Scientist: The target is a PAS domain-containing protein from Neorhizobium alkalisoli: MGIQAIFQPDLSQLGMYAFDVCANKLIGDSAFANIHGLPVDKAANGLSIEFIINRIVDGDRERTAKEVHTAILTGAFIQSQFRVKTESGELKHVGWFGRCLHDADGMPTQFTGGVFDQSKGFVGRH

The starting design is a 91-residue minibinder: MKEYKSKKELMEELKKVLEEIVKSEDFEKIDKALELLEKSEGVLDSEEIELLKKQLRKIKKSGDKEFIKKLKAYLRVFIIYAEELIKVLEE

How does it sit?

Colleague: Every structure and binding effect here is computed, not measured. The binder's fourth helix lies along a mostly helical surface. Near one end, its K70 forms a salt bridge with target D103, and its F67 and L71 touch target M107. Midway, binder Y74, V77, F78 and Y81 surround target H69, while binder I80 meets target I49, E50 and I53. Farther along, binder E84 and V88 reach target E62. From helix 3, binder L51 touches target L73.

Scientist: Suppose someone swaps E48D and F78R into the binder. Is that an upgrade?

Colleague: No, a large predicted downgrade, with no reliable pose. Binder E48 only grazes the target, while F78 rests against target H69. Putting a charge in place of that ring may be costly, but the mutations aren't separated.

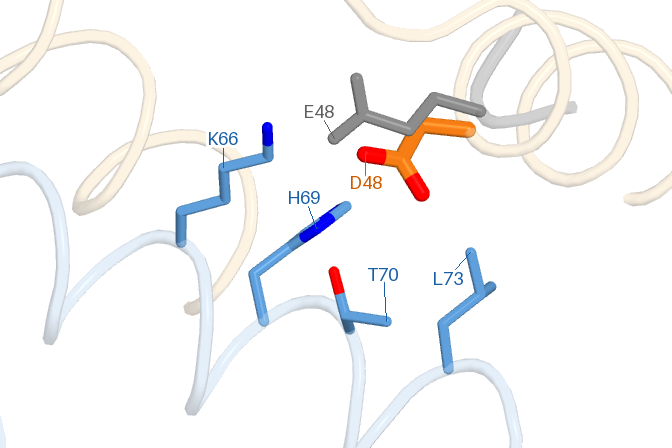
E48D is shown with the old side chain gray, the new one orange, and target K66, H69, T70 and L73 blue. In every panel, a dashed line is a polar contact in that particular model; some don't hold up in repeat predictions, and the text doesn't count them.

Scientist: Would the Q55F, Y74L mutant bind less well than the running best?

Colleague: No, it is predicted to bind far better, and becomes the running best. In helix 3, Q55 hardly reaches target M107, whereas F55 lies against target L73, G106 and M107. L74 gives up tyrosine's contacts with target H69 and I72, keeps L73 and P108, and adds M107. Binder E48 and L52 also settle against target L73. Together, the mutations seem to cover this nonpolar patch better.

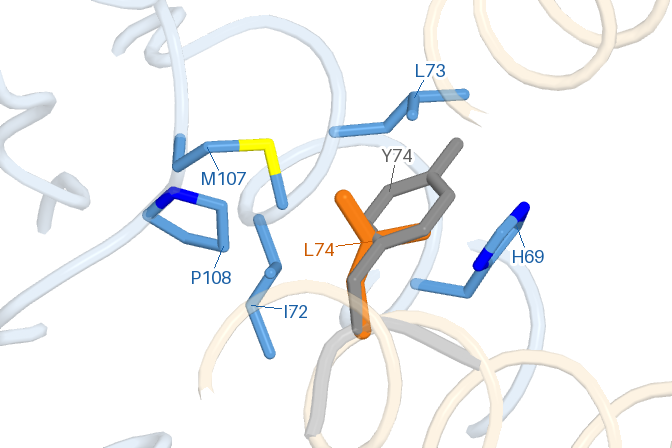
Y74L is shown with target H69, I72, L73, M107 and P108.

Scientist: How does K70S, R76E, F78Q compare with the running best in affinity?

Colleague: It is predicted to fall far short, and can't be placed confidently. Serine cannot reproduce K70's salt bridge to target D103, glutamine removes the ring against target H69, and R76E puts a negative charge near target E50. Any of these could matter.

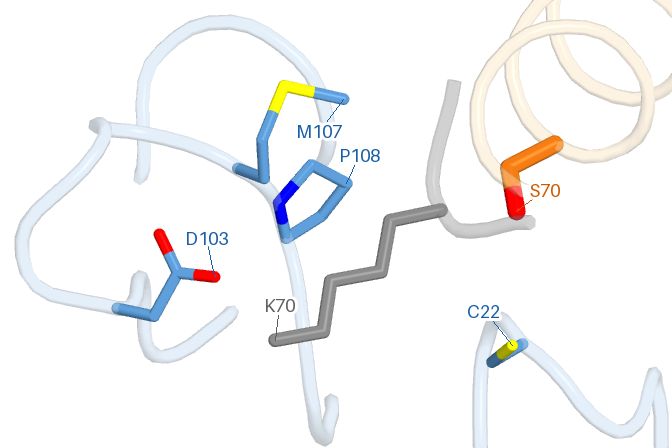
K70S is laid onto the earlier pose, beside target C22, D103, M107 and P108.

Scientist: Would swapping in R76F and V77F improve binding?

Colleague: No, modelled binding drops sharply. F76 touches target E50, which arginine only skims. V77 contacts target H69 and I72; F77 leaves H69 and adds target F19, V21, N24 and I49. Meanwhile binder I80 loses target I53, so the added bulk may be displacing the helix.

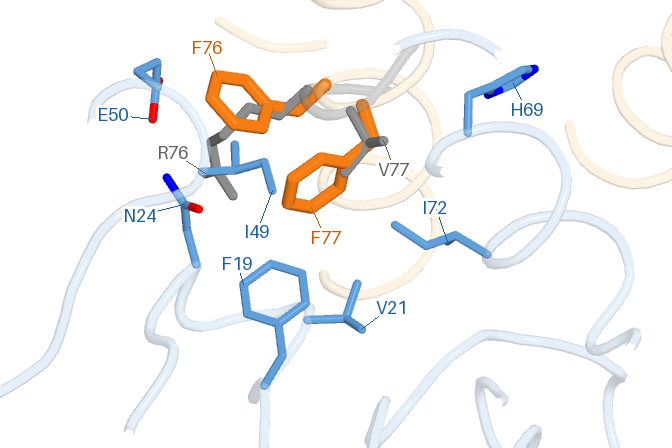
V77F and R76F are shown with target F19, V21, N24, I49, E50, H69 and I72.

Scientist: Would L51R, K69N, E84Q bind less well?

Colleague: Yes, far less well in the prediction. R51 keeps target L73, hydrogen-bonds to its backbone and adds target T74. N69 loses only a marginal touch on target C22, and Q84 retains target R61, E62 and A65. These contacts don't explain the drop.

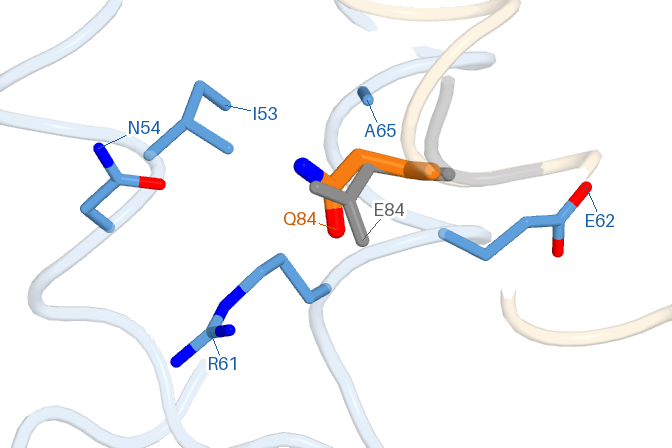
E84Q is shown with target I53, N54, R61, E62 and A65.

Scientist: How does E47H, L74W, E84Y compare?

Colleague: Its expected affinity is far lower, and its pose is uncertain. Binder E47 is peripheral, but L74 fits against target L73, M107 and P108, and E84 against target R61, E62 and A65. Large rings may crowd either site.

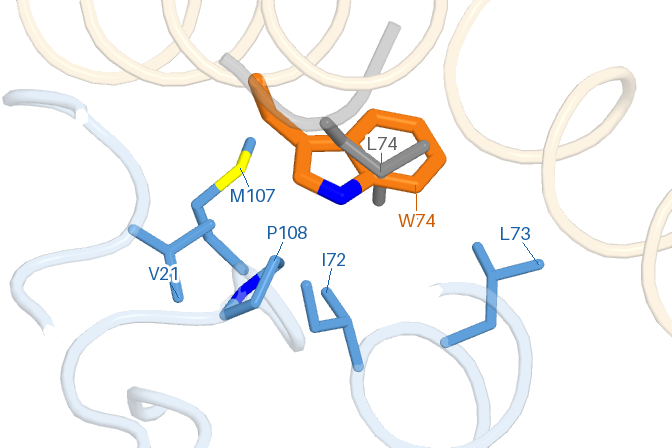
L74W is shown with target V21, I72, L73, M107 and P108.

Scientist: Suppose L71M and R76Q go in. An upgrade?

Colleague: No, a steep computed downgrade, with no dependable pose. In the running best, L71 touches target M107, and R76 merely brushes target C22, N24 and E50. Such modest contacts leave the loss unexplained.

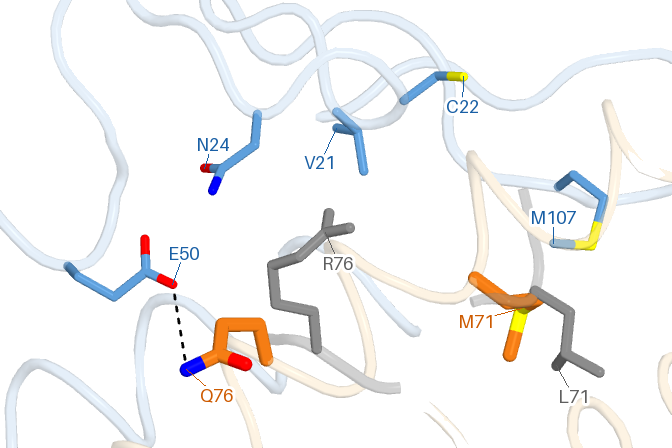
R76Q and L71M are shown with target V21, C22, N24, E50 and M107.

Scientist: Would L52V, I68T, Y81N weaken binding?

Colleague: Yes, greatly, according to the prediction, which settles on no pose. Binder L52 touches target L73, and I68 has no steady partner. Y81 spans target E62, A65, K66 and H69, a surface that small, polar asparagine probably cannot cover.

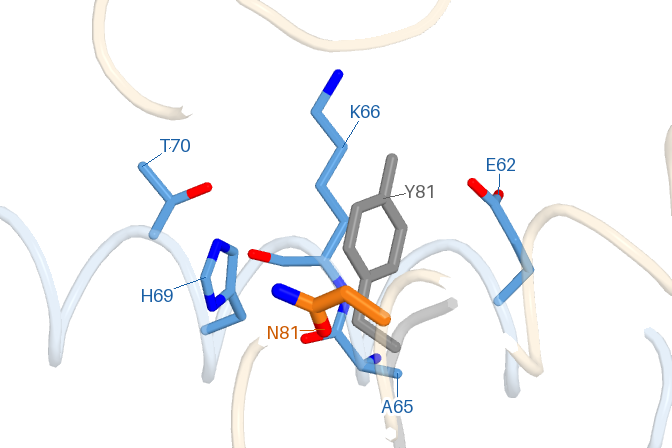
Y81N is laid onto the earlier pose, beside target E62, A65, K66, H69 and T70.

Scientist: Where does E12K, E48D, Y81D stand against the running best?

Colleague: Far below it in predicted affinity, again without a trustworthy pose. Binder E12 makes no lasting contact. Shortening E48 may break its hydrogen bond to target H69, and D81 replaces a broad ring with an acid near target E62.

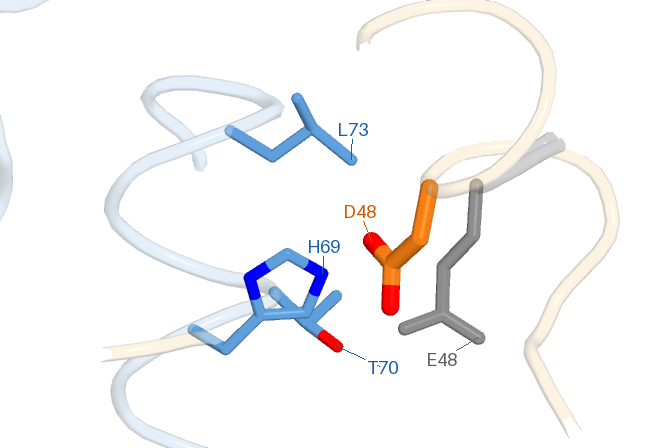
E48D is laid onto the earlier pose, beside target H69, T70 and L73.

Scientist: Would K70R, L74I and F78Y be an upgrade?

Colleague: No, a large modelled downgrade. R70 keeps the salt bridge to target D103, and Y78 stays on target H69. But I74 loses target L73 and M107, holding only P108, and binder E48, F55 and L71 also shed contacts. Isoleucine branches closer to the backbone than leucine, so shape may matter here.

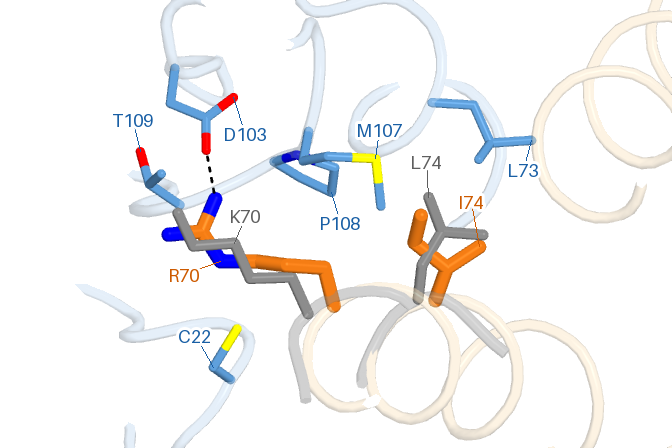
K70R and L74I are shown with target C22, L73, D103, M107, P108 and T109.

Scientist: Would F67Y, V77L, V88A bind less well?

Colleague: Yes, it is expected to bind far less well. Y67 adds target D105 to M107, and A88 keeps target E62. L77 shifts from target H69 and I72 to F19 and I49, while binder A73, I80 and Y81 lose target V21, I53 and E62, respectively. As with phenylalanine, a larger residue at 77 may unseat its neighbours.

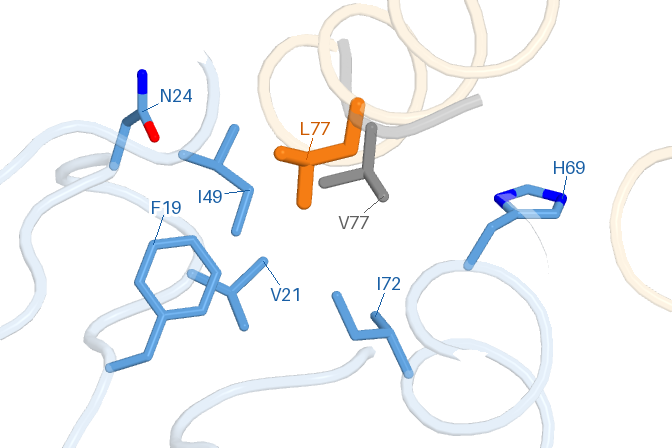
V77L is shown with target F19, V21, N24, I49, H69 and I72.

Scientist: I'd like to know how E48P, L52S, F78L compares.

Colleague: It closely matches the running best in predicted affinity, and isn't carried forward. P48 loses the hydrogen bond to target H69, and both it and S52 now only graze target L73. L78 still touches target H69, so a ring there seems dispensable. New contacts, including binder E47 and L51 on target T74, may offset the losses.

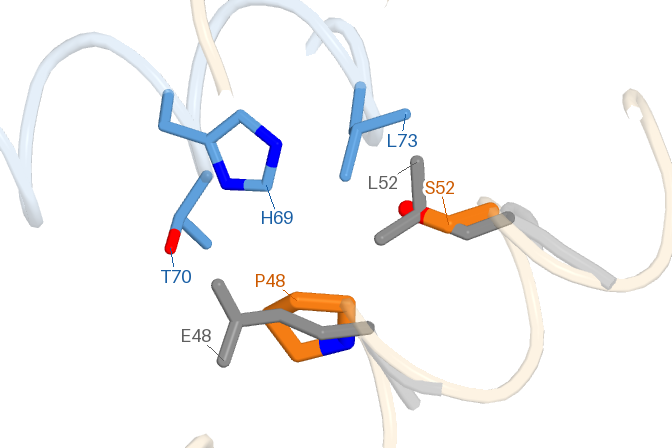
E48P and L52S are shown with target H69, T70 and L73.

Scientist: Suppose someone introduces L52I and F67Q. Does that help?

Colleague: No, computed binding is far worse. I52 loses target L73, Q67 loses target M107, and binder F55 comes off target G106 and M107. Stripping nonpolar cover from that loop is a plausible cause.

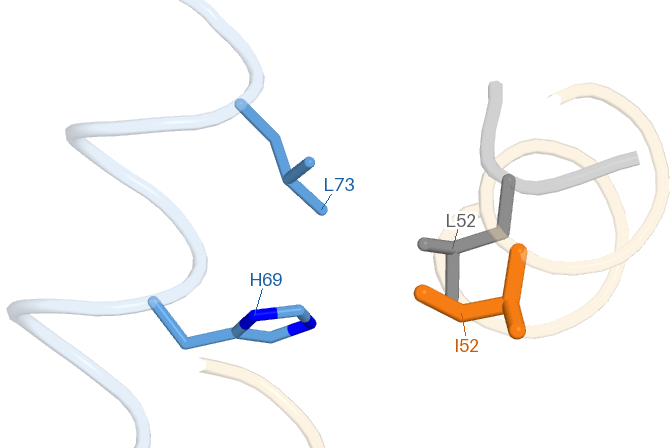
L52I is shown with target H69 and L73.

Scientist: Would L51F, K58V, E84Y bind more weakly?

Colleague: Yes, much more weakly by prediction, with its placement unresolved. Valine cannot make K58's side-chain hydrogen bond to the backbone of target D105. The rings add bulk where L51 meets target L73 and E84 meets target R61, E62 and A65. No single mutation can be blamed.

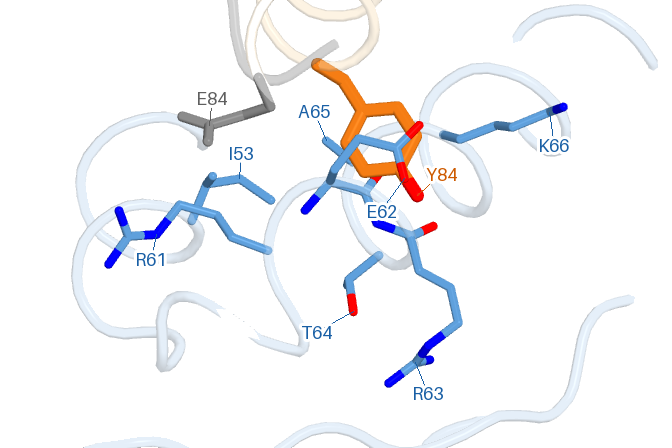
E84Y is laid onto the earlier pose, beside target I53 and R61 through K66.

Scientist: How does F55P, A73G, Y81W compare?

Colleague: It outperforms the running best in predicted affinity and takes its place. W81 keeps tyrosine's contacts with target E62, A65, K66 and H69, and adds a hydrogen bond to E62. P55 retains only target M107, and G73 largely withdraws from target V21 and C22. Binder R76 now hydrogen-bonds to the backbone of target V21, and V77 gains target V68, though binder D45 loses its salt bridge to target K66. Tryptophan's broad ring and NH donor may help, but all three mutations share the result.

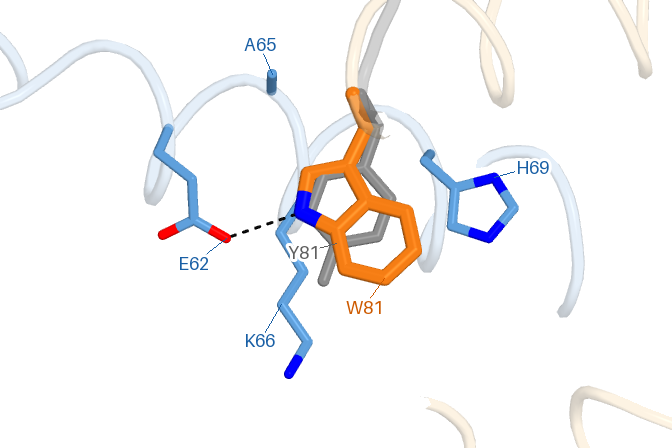
Y81W is shown with target E62, A65, K66 and H69.

Scientist: Would adding L18A, K39S and L52I be an upgrade?

Colleague: No, a predicted downgrade. Binder positions 18 and 39 have no steady target contact, though they could affect folding. I52 only skims target H69 and L73, where leucine packs, and binder E48 loses target L73 and its hydrogen bond to target T70. Helix 3 may sit less well.

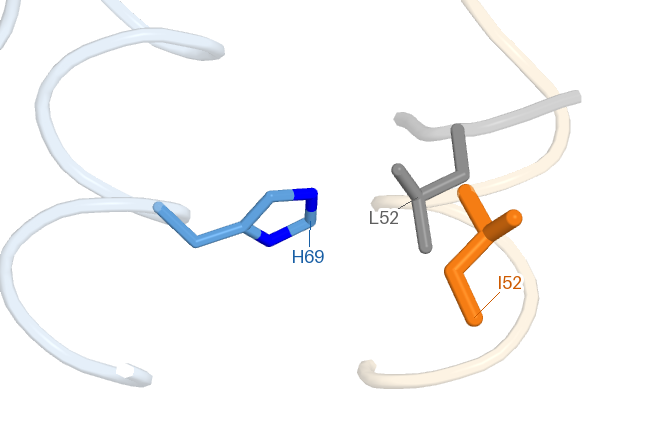
L52I is shown near target H69, with the old binder laid onto the new pose.

Scientist: Would L74E, L85V bind less well?

Colleague: Yes, less well as modelled. V85 keeps target E62, while E74 keeps target L73 and trades P108 for I72. Binder K70 gains a salt bridge to target D105 as K58 loses one, and binder E48 lets go of target T70 and L73. A charge probably suits this nonpolar patch poorly.

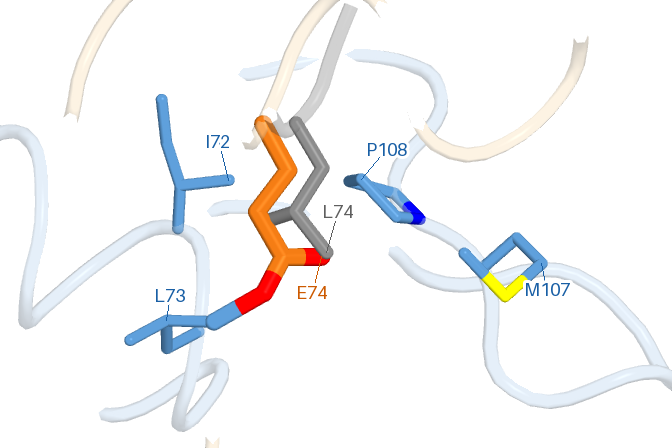
L74E is shown with target I72, L73, M107 and P108.

Scientist: How does P55F, L74Y compare with the running best?

Colleague: Its predicted affinity falls far short. F55 adds target L73, and Y74 leaves target P108 for I72 and a hydrogen bond to H69. However, binder L52 loses target H69 and L73, and binder R76 loses its bond to target V21. Since F55 does well alongside L74 in the earlier running best, tyrosine is the likelier cause.

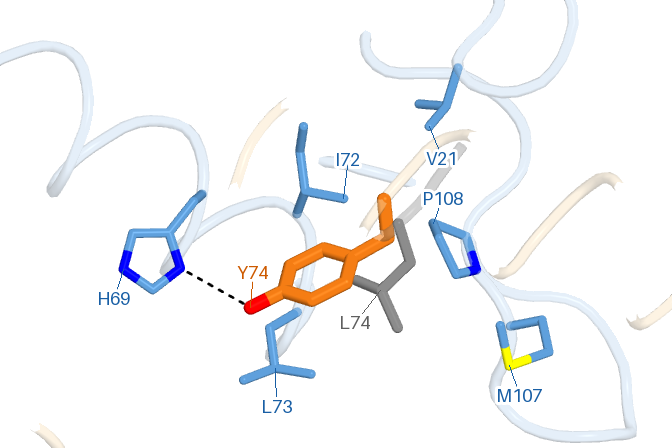
L74Y is shown with target V21, H69, I72, L73, M107 and P108.

Scientist: Which design is best overall?

Colleague: The one carrying Q55P, A73G, Y74L and Y81W relative to the start. It has a confidently modelled interface and far better predicted binding than the starting design. Its sequence is: MKEYKSKKELMEELKKVLEEIVKSEDFEKIDKALELLEKSEGVLDSEEIELLKKPLRKIKKSGDKEFIKKLKGLLRVFIIWAEELIKVLEE

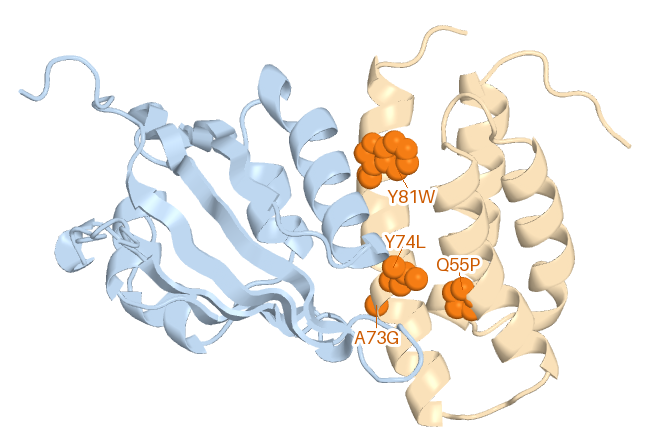
The final complex has the target pale blue, the binder pale orange, and side chains differing from the start as orange spheres.

Scientist: So what does this target want from a binder?

Colleague: The mutations come in groups, so preferences at single positions are inferences. The predictions favor an interface carried by helix 4: leucine at 74 against target L73 and P108, compact valine at 77 against target H69 and I72, and a broad aromatic at 81, with tryptophan also bonding to target E62. They favor keeping binder F67 on target M107, K70 paired with target D103, I80 against target I49 and I53, and E84 beside target R61. Helix 3 adds cover around target L73 and M107. Binder positions 48, 52, 55 and 78 allow some variation in particular combinations.

The predictions argue against enlarging binder 77, putting a ring, a charge or isoleucine at 74, or using small polar residues at 81, glutamine at 67 or isoleucine at 52. They favor side chains that fit without dislodging their neighbours over those that merely add contacts.